# Mutations at the interface of a nanobody with a Moritella protein

The target is the polyhydroxyalkanoic acid system protein from Moritella: MGNIEIIRDHSLPHQQIIRIADKVMLDIAEEYGLTLKWKGDKLHIKHAHTRGYLHADSESIKIKLKLGILLFPVSFVLKKSIEETLDELLPSAACSHK

The starting nanobody, numbered sequentially rather than by an antibody scheme, is: QVQLQESGGGLVQPGGSLRLSCAASGFTVSSYIMSWVRQAPGEGREWVSSILPRSGKTYYADSVKGRFTIARDNVKNTLYLLMDSLKSDDTAVYYCARHDLRSPGFSVSWGQGTQVTVSS

All structures and binding effects described here are computed predictions, and none has been measured.

## The CDR3 loop

The first mutant examined is R102G/F106L, and predicted binding is essentially unaffected. In the binder's CDR3, Arg102 rests against target Gly33, whereas glycine finds no lasting contact. Leu106 keeps the contacts of Phe106 with target His49, Ile69 and Leu70, losing only His47, so a smaller hydrophobic side chain appears adequate. Neither mutation is retained.

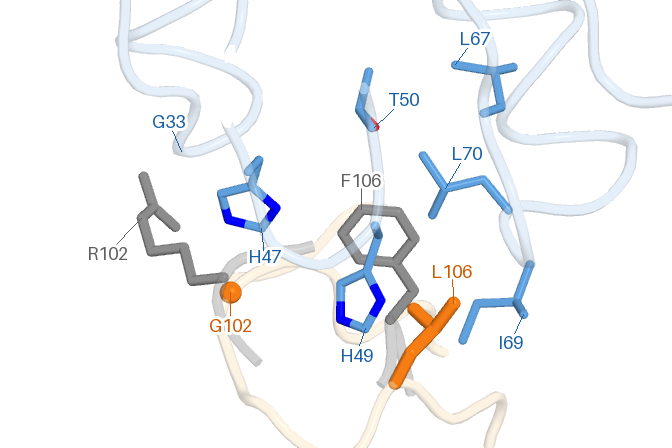
R102G/F106L is shown near target Gly33, His47, His49, Ile69 and Leu70, with old side chains in gray, new ones in orange and target residues in blue. Only one of the repeated predictions is pictured each time, with dashes for its possible hydrogen bonds; only those that persist from model to model count as bonds in the text.

If the starting design is mutated by H99E/L101W, it is expected to bind far less strongly. Binder His99 originally lies against target Pro73 and Val74, while Leu101 meets target Tyr32 and Val74 and forms a backbone hydrogen bond to His47. The mutant cannot be placed reliably and is discarded. A charge beside nonpolar residues or an oversized indole could each be responsible.

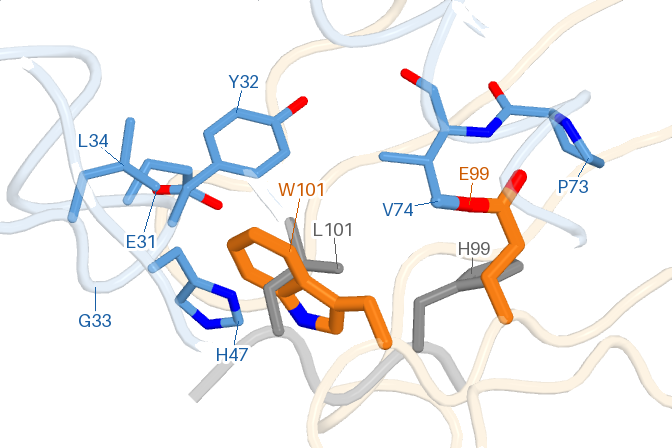
H99E/L101W is shown with target Tyr32, His47, Pro73 and Val74.

Assessed alone, R102G is predicted to perform much like the starting design, which remains the best so far. The contact with target Gly33 gives way to a glancing approach to His47, suggesting that the arginine contributes little in this pose.

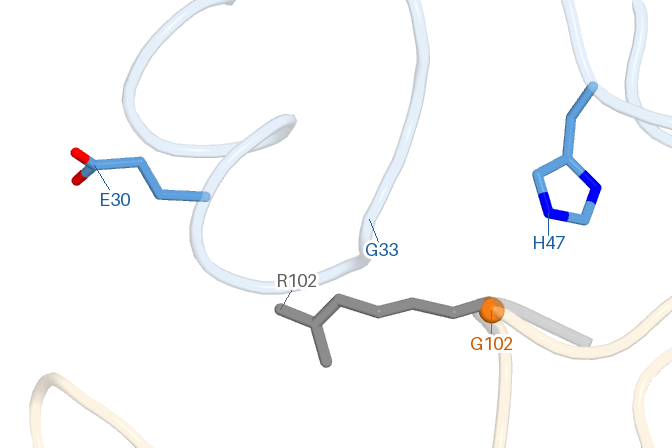
R102G is shown with target Glu30, Gly33 and His47.

## CDR2, CDR3 and the target helices

With R54H/R102S applied, predicted binding is reduced. In CDR2, Arg54 lies along target Glu30 and makes a backbone hydrogen bond to Glu31, while binder Arg102 touches target Gly33. The mutant yields no dependable pose and is set aside. Histidine, shorter and mostly neutral, may suit the glutamates less well than arginine, although the serine's effect is not separated.

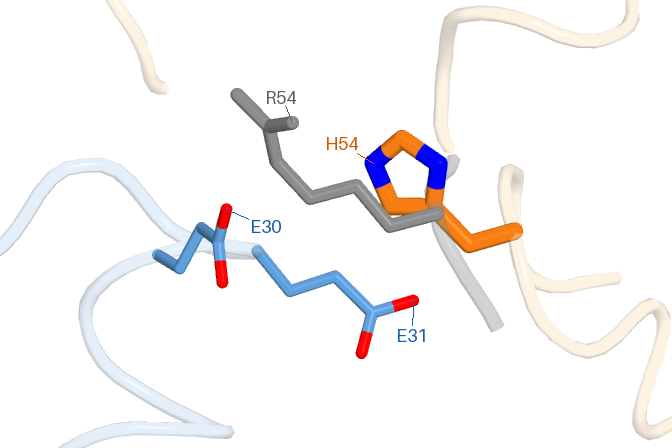
R54H is shown beside target Glu30 and Glu31.

For modelled binding, Y59D is highly detrimental. Binder Tyr59 spans target Val77, Lys80, Ser81 and Glu84 along a helix and hydrogen bonds to Glu84. The mutant's placement is uncertain, but aspartate probably forfeits the ring's broad packing and brings a like charge toward that glutamate. Tyrosine stays.

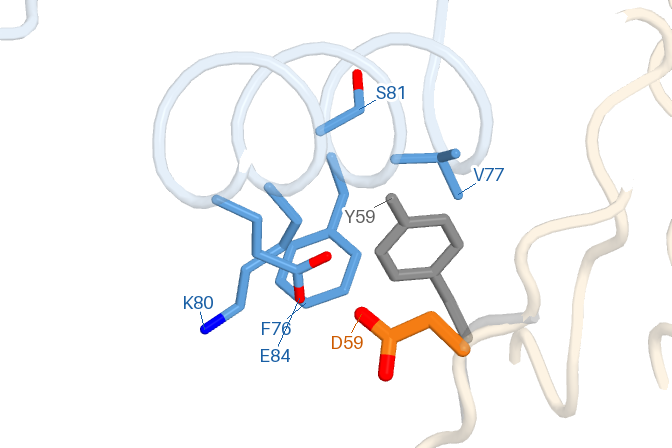
Y59D is laid onto the earlier design's pose, with target Val77, Lys80, Ser81 and Glu84.

Relative to the starting design, P53H/H99F makes the nanobody a better predicted binder. Binder Pro53 only grazes target Glu31, whereas His53 packs against it and hydrogen bonds through both backbone and side chain. Binder Phe99 keeps target Pro73 and Val74 and adds Val77, as befits a nonpolar ring. Either mutation could account for the gain.

Elsewhere, binder Asp62 gains a salt bridge to target Lys80, framework Trp47 leaves target Phe72, and binder Ser55 and Tyr59 lose hydrogen bonds to target Glu31 and Glu84, respectively. This mutant becomes the best design so far.

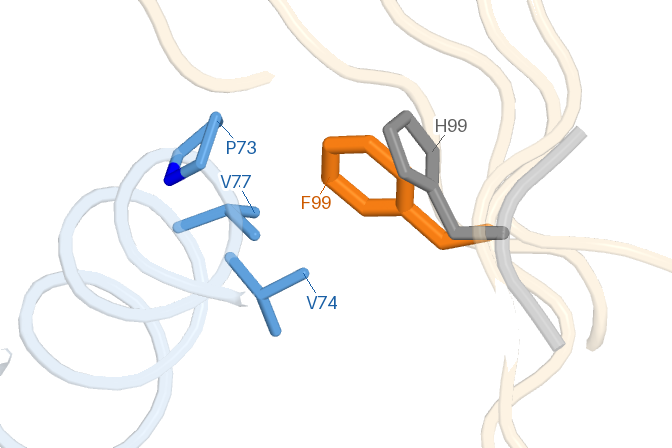
H99F is shown with target Pro73, Val74 and Val77.

L52N/S103L is examined next, and it greatly diminishes predicted binding. Beforehand, binder Leu52 rests on target Glu31 and binder Ser103 scarcely reaches target His47; afterwards, no reliable pose emerges. Asparagine may pack less well, or the new leucine may disturb CDR3, but the contacts cannot distinguish these explanations. Both mutations are dropped.

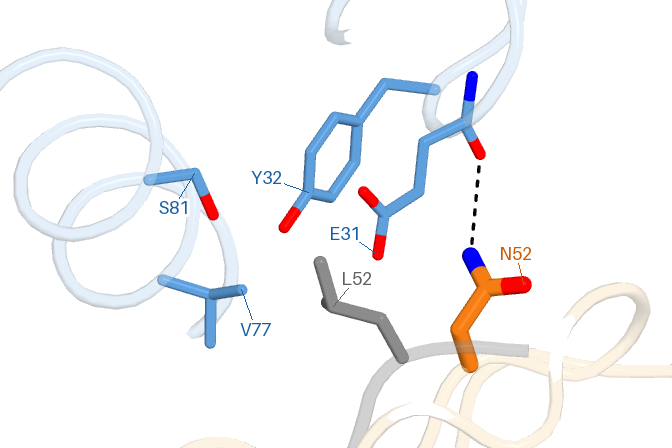
L52N is shown with target Glu31, Tyr32, Val77 and Ser81.

If the best design so far receives R54G/S55T, it is expected to bind far less strongly. In that design, Arg54 packs against target Glu30 and Glu31, with a salt bridge to the former and a backbone hydrogen bond to the latter, which binder Ser55 only brushes. The mutant has no trustworthy placement and is rejected. Glycine removes the charge and may loosen the loop, though the branched threonine could also contribute.

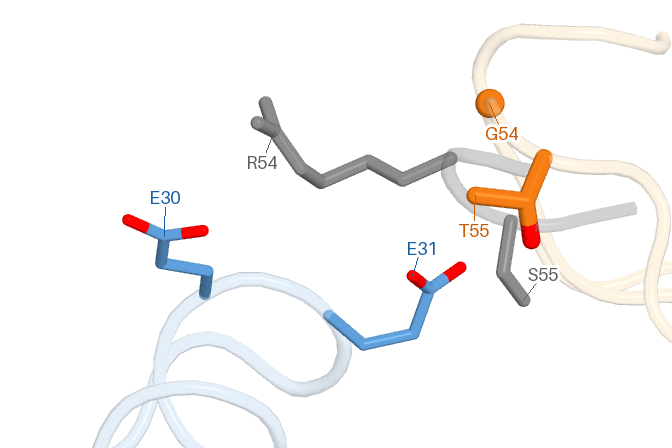
R54G/S55T is laid onto the earlier design's pose, beside target Glu30 and Glu31.

On assessment, H53E/R102A is predicted to fall far short of the best design so far. Binder His53 hydrogen bonds to target Glu31, whereas binder Arg102 merely skims target Glu30, Glu31 and Gly33. Repulsion between the new glutamate and this acidic pair is plausible, but remains an inference for a double mutant with an unresolved pose. Neither change is kept.

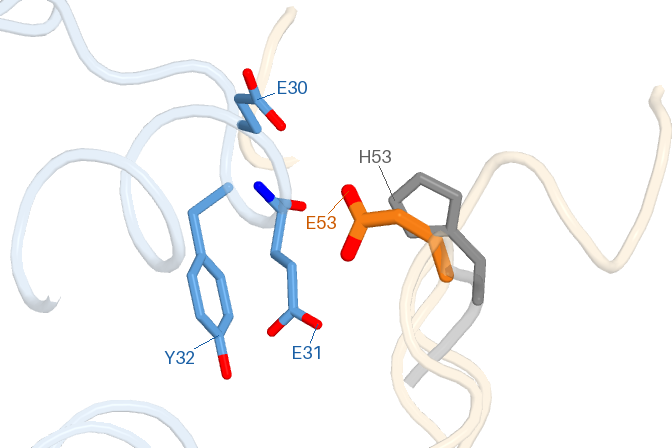
H53E is shown with target Glu30, Glu31 and Tyr32.

## CDR3 around target Gly33, His47 and His49

With R102G/F106N applied, predicted binding is enhanced. The pose shifts, and Gly102 replaces the arginine's marginal contacts with a backbone hydrogen bond to target His47. Binder Asn106 has no persistent partner, although Phe106 had met target His47, His49 and Leu71.

Binder Phe99 now reaches target Leu71, Tyr59 regains its hydrogen bond to target Glu84, and His53 bonds to the backbone of target Glu31 instead of its side chain. Salt bridges from binder Lys57 and Asp62 to target Glu88 and Lys80 are lost. The loop may settle more favorably, but since R102G was tested alone only in the starting design, neither mutation can take sole credit. Both are carried forward.

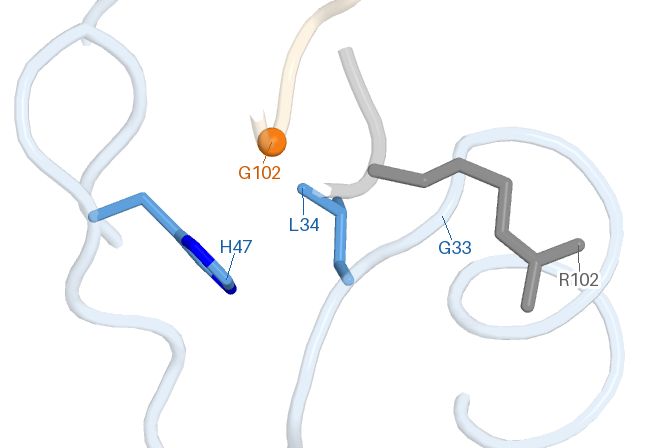
R102G is shown with the old binder laid onto the new pose, near target Gly33, Leu34 and His47.

For computed binding, S107E is strongly detrimental. Binder Ser107 sits against target His49 and Leu71; glutamate keeps Leu71 but trades His49 for His47. Despite some new packing elsewhere, binder Phe99 loses target Leu71, and binder Leu101 loses target Leu78 and its backbone hydrogen bond to Thr50. The longer, charged side chain seems to unseat its neighbors, and serine is retained.

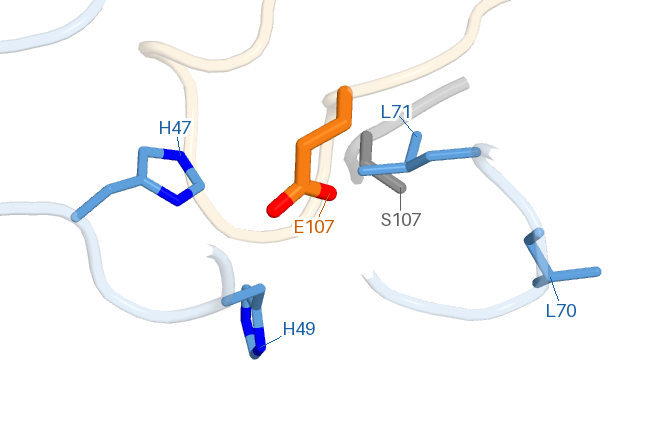
S107E is shown with target His47, His49, Leu70 and Leu71.

Relative to the best design so far, H53A/G102R gives a poorer predicted binder. Ala53 keeps a backbone hydrogen bond to target Glu31 but lacks the histidine's bonds to the main chain of Glu30 and Glu31. Binder Arg102 bonds to the target Glu30 backbone and touches Gly33, giving up the bond to His47. Binder Phe99 again loses target Leu71, and Leu101 loses target Thr50 and Leu78. The new contacts apparently fail to compensate, and the pair is discarded.

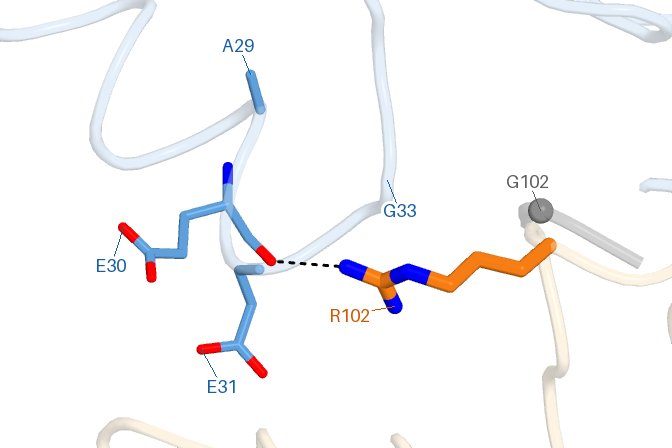
G102R is shown with the old binder laid onto the new pose, near target Glu30, Glu31 and Gly33.

## The surface around target Tyr32 and Val74

Here I33L, in CDR1, is examined, and it enhances predicted binding. Ile33 contacts target Tyr32, whereas Leu33 contacts target Val74. The two side chains match in size, so branching farther from the backbone may simply fit this nonpolar surface better. The mutant becomes the best design so far.

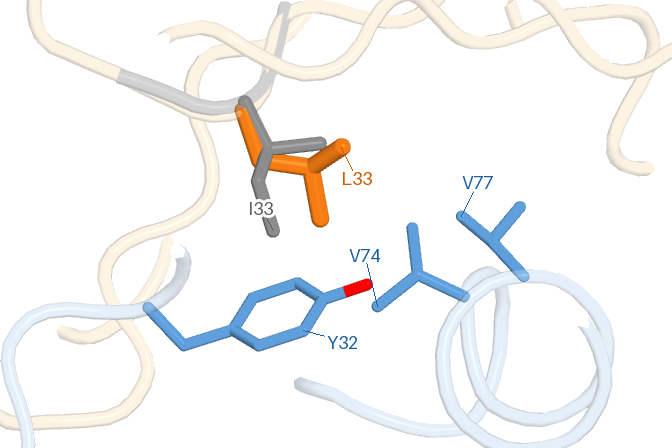
I33L is shown with target Tyr32, Val74 and Val77.

If this design is mutated by F99H, it is expected to bind far less strongly. Binder Phe99 covers target Leu71, Pro73 and Val74, of which histidine retains only Val74. Binder Leu33 and Leu52 also lose target Val74 and Tyr32, respectively. This reversion isolates position 99 and suggests that the patch prefers a nonpolar ring to a polar one. Phenylalanine stays.

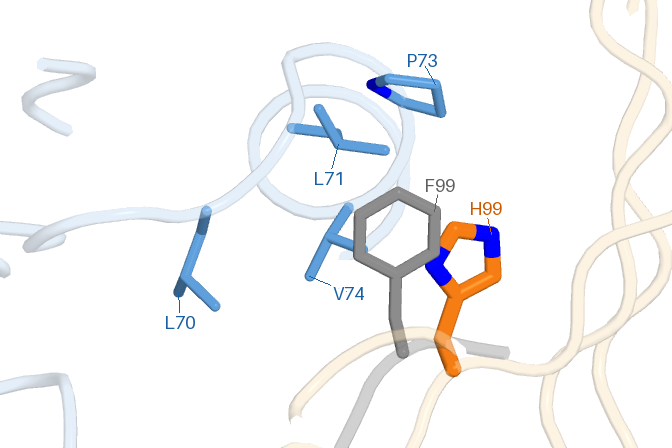
F99H is shown with target Leu70, Leu71, Pro73 and Val74.

When H53N/L101T is assessed, it is predicted to underperform the best design so far by a wide margin. Of the histidine's contacts, Asn53 keeps only the backbone hydrogen bond to target Glu31. Binder Leu101 lies among target Tyr32, Leu71 and Leu78 and bonds through its backbone to Thr50, whereas Thr101 only grazes target His47 in a shifted pose. Losses in either loop could explain the result, and neither mutation is adopted.

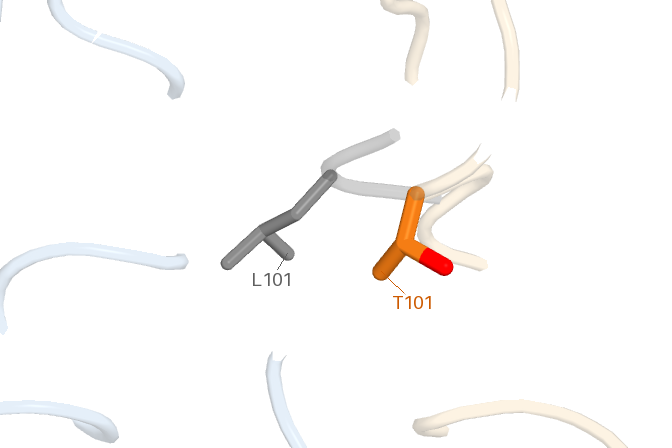
L101T is shown with the old binder laid onto the new pose and no target residue close enough to draw.

With L101N alone applied, modelled binding is sharply reduced. Asn101 hydrogen bonds to the backbone of target Glu31 instead of packing among Tyr32, Leu71 and Leu78. The pose moves, and binder Leu33 and Leu52 lose target Val74 and Tyr32. A polar bond appears to be a poor substitute for this hydrophobic packing, and leucine is retained.

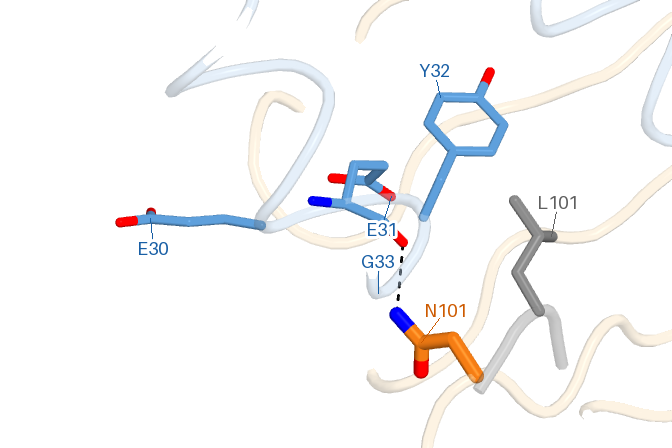
L101N is shown with the old binder laid onto the new pose, near target Glu30, Glu31, Tyr32 and Gly33.

## The interface as a whole

The best design overall carries I33L/P53H/H99F/R102G/F106N and is predicted to bind far better than the starting nanobody, with a confidently modelled interface.

Its sequence is: QVQLQESGGGLVQPGGSLRLSCAASGFTVSSYLMSWVRQAPGEGREWVSSILHRSGKTYYADSVKGRFTIARDNVKNTLYLLMDSLKSDDTAVYYCARFDLGSPGNSVSWGQGTQVTVSS

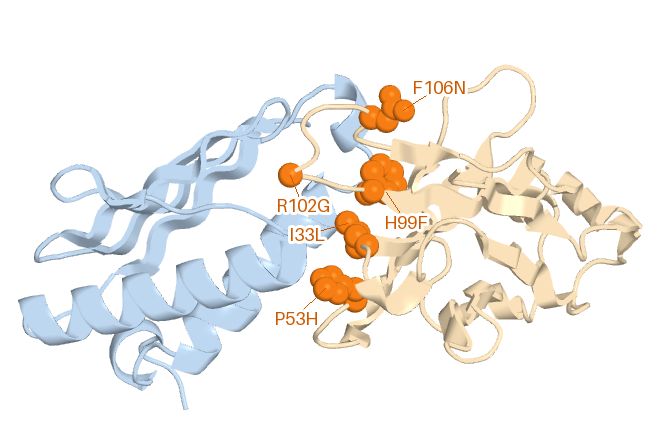
The final complex is shown with the target in pale blue, the binder in pale orange and side chains that differ from the start as orange spheres.

The predictions favor a hydrophobic center, in which binder Leu33, Phe99 and Leu101 cover target Tyr32, Leu71, Pro73, Val74 and Leu78. Beside it, the aromatic Tyr59 lies along the target helix from Val77 to Glu84. Single mutations support each of these choices. Framework Trp47 adds packing on target Pro73, Phe76 and Val77, but is never varied.

At target Glu30 and Glu31, the models favor hydrogen bond donors and positive charge, supplied by binder His53, Arg54 and Ser55, with Leu52 packing alongside. Near target His47 and His49, they favor small residues at binder positions 102 and 107, accompanied by Asn106. Except for Ser107, these preferences rest on paired mutations and are less certain.

The predictions argue against polar replacements at binder positions 99 and 101, and against acidic ones at 59, 107 and probably 53. Salt bridges to target Lys80 and Glu88 appear dispensable, whereas the mutants that disturb the central hydrophobic packing are consistently predicted to bind less well.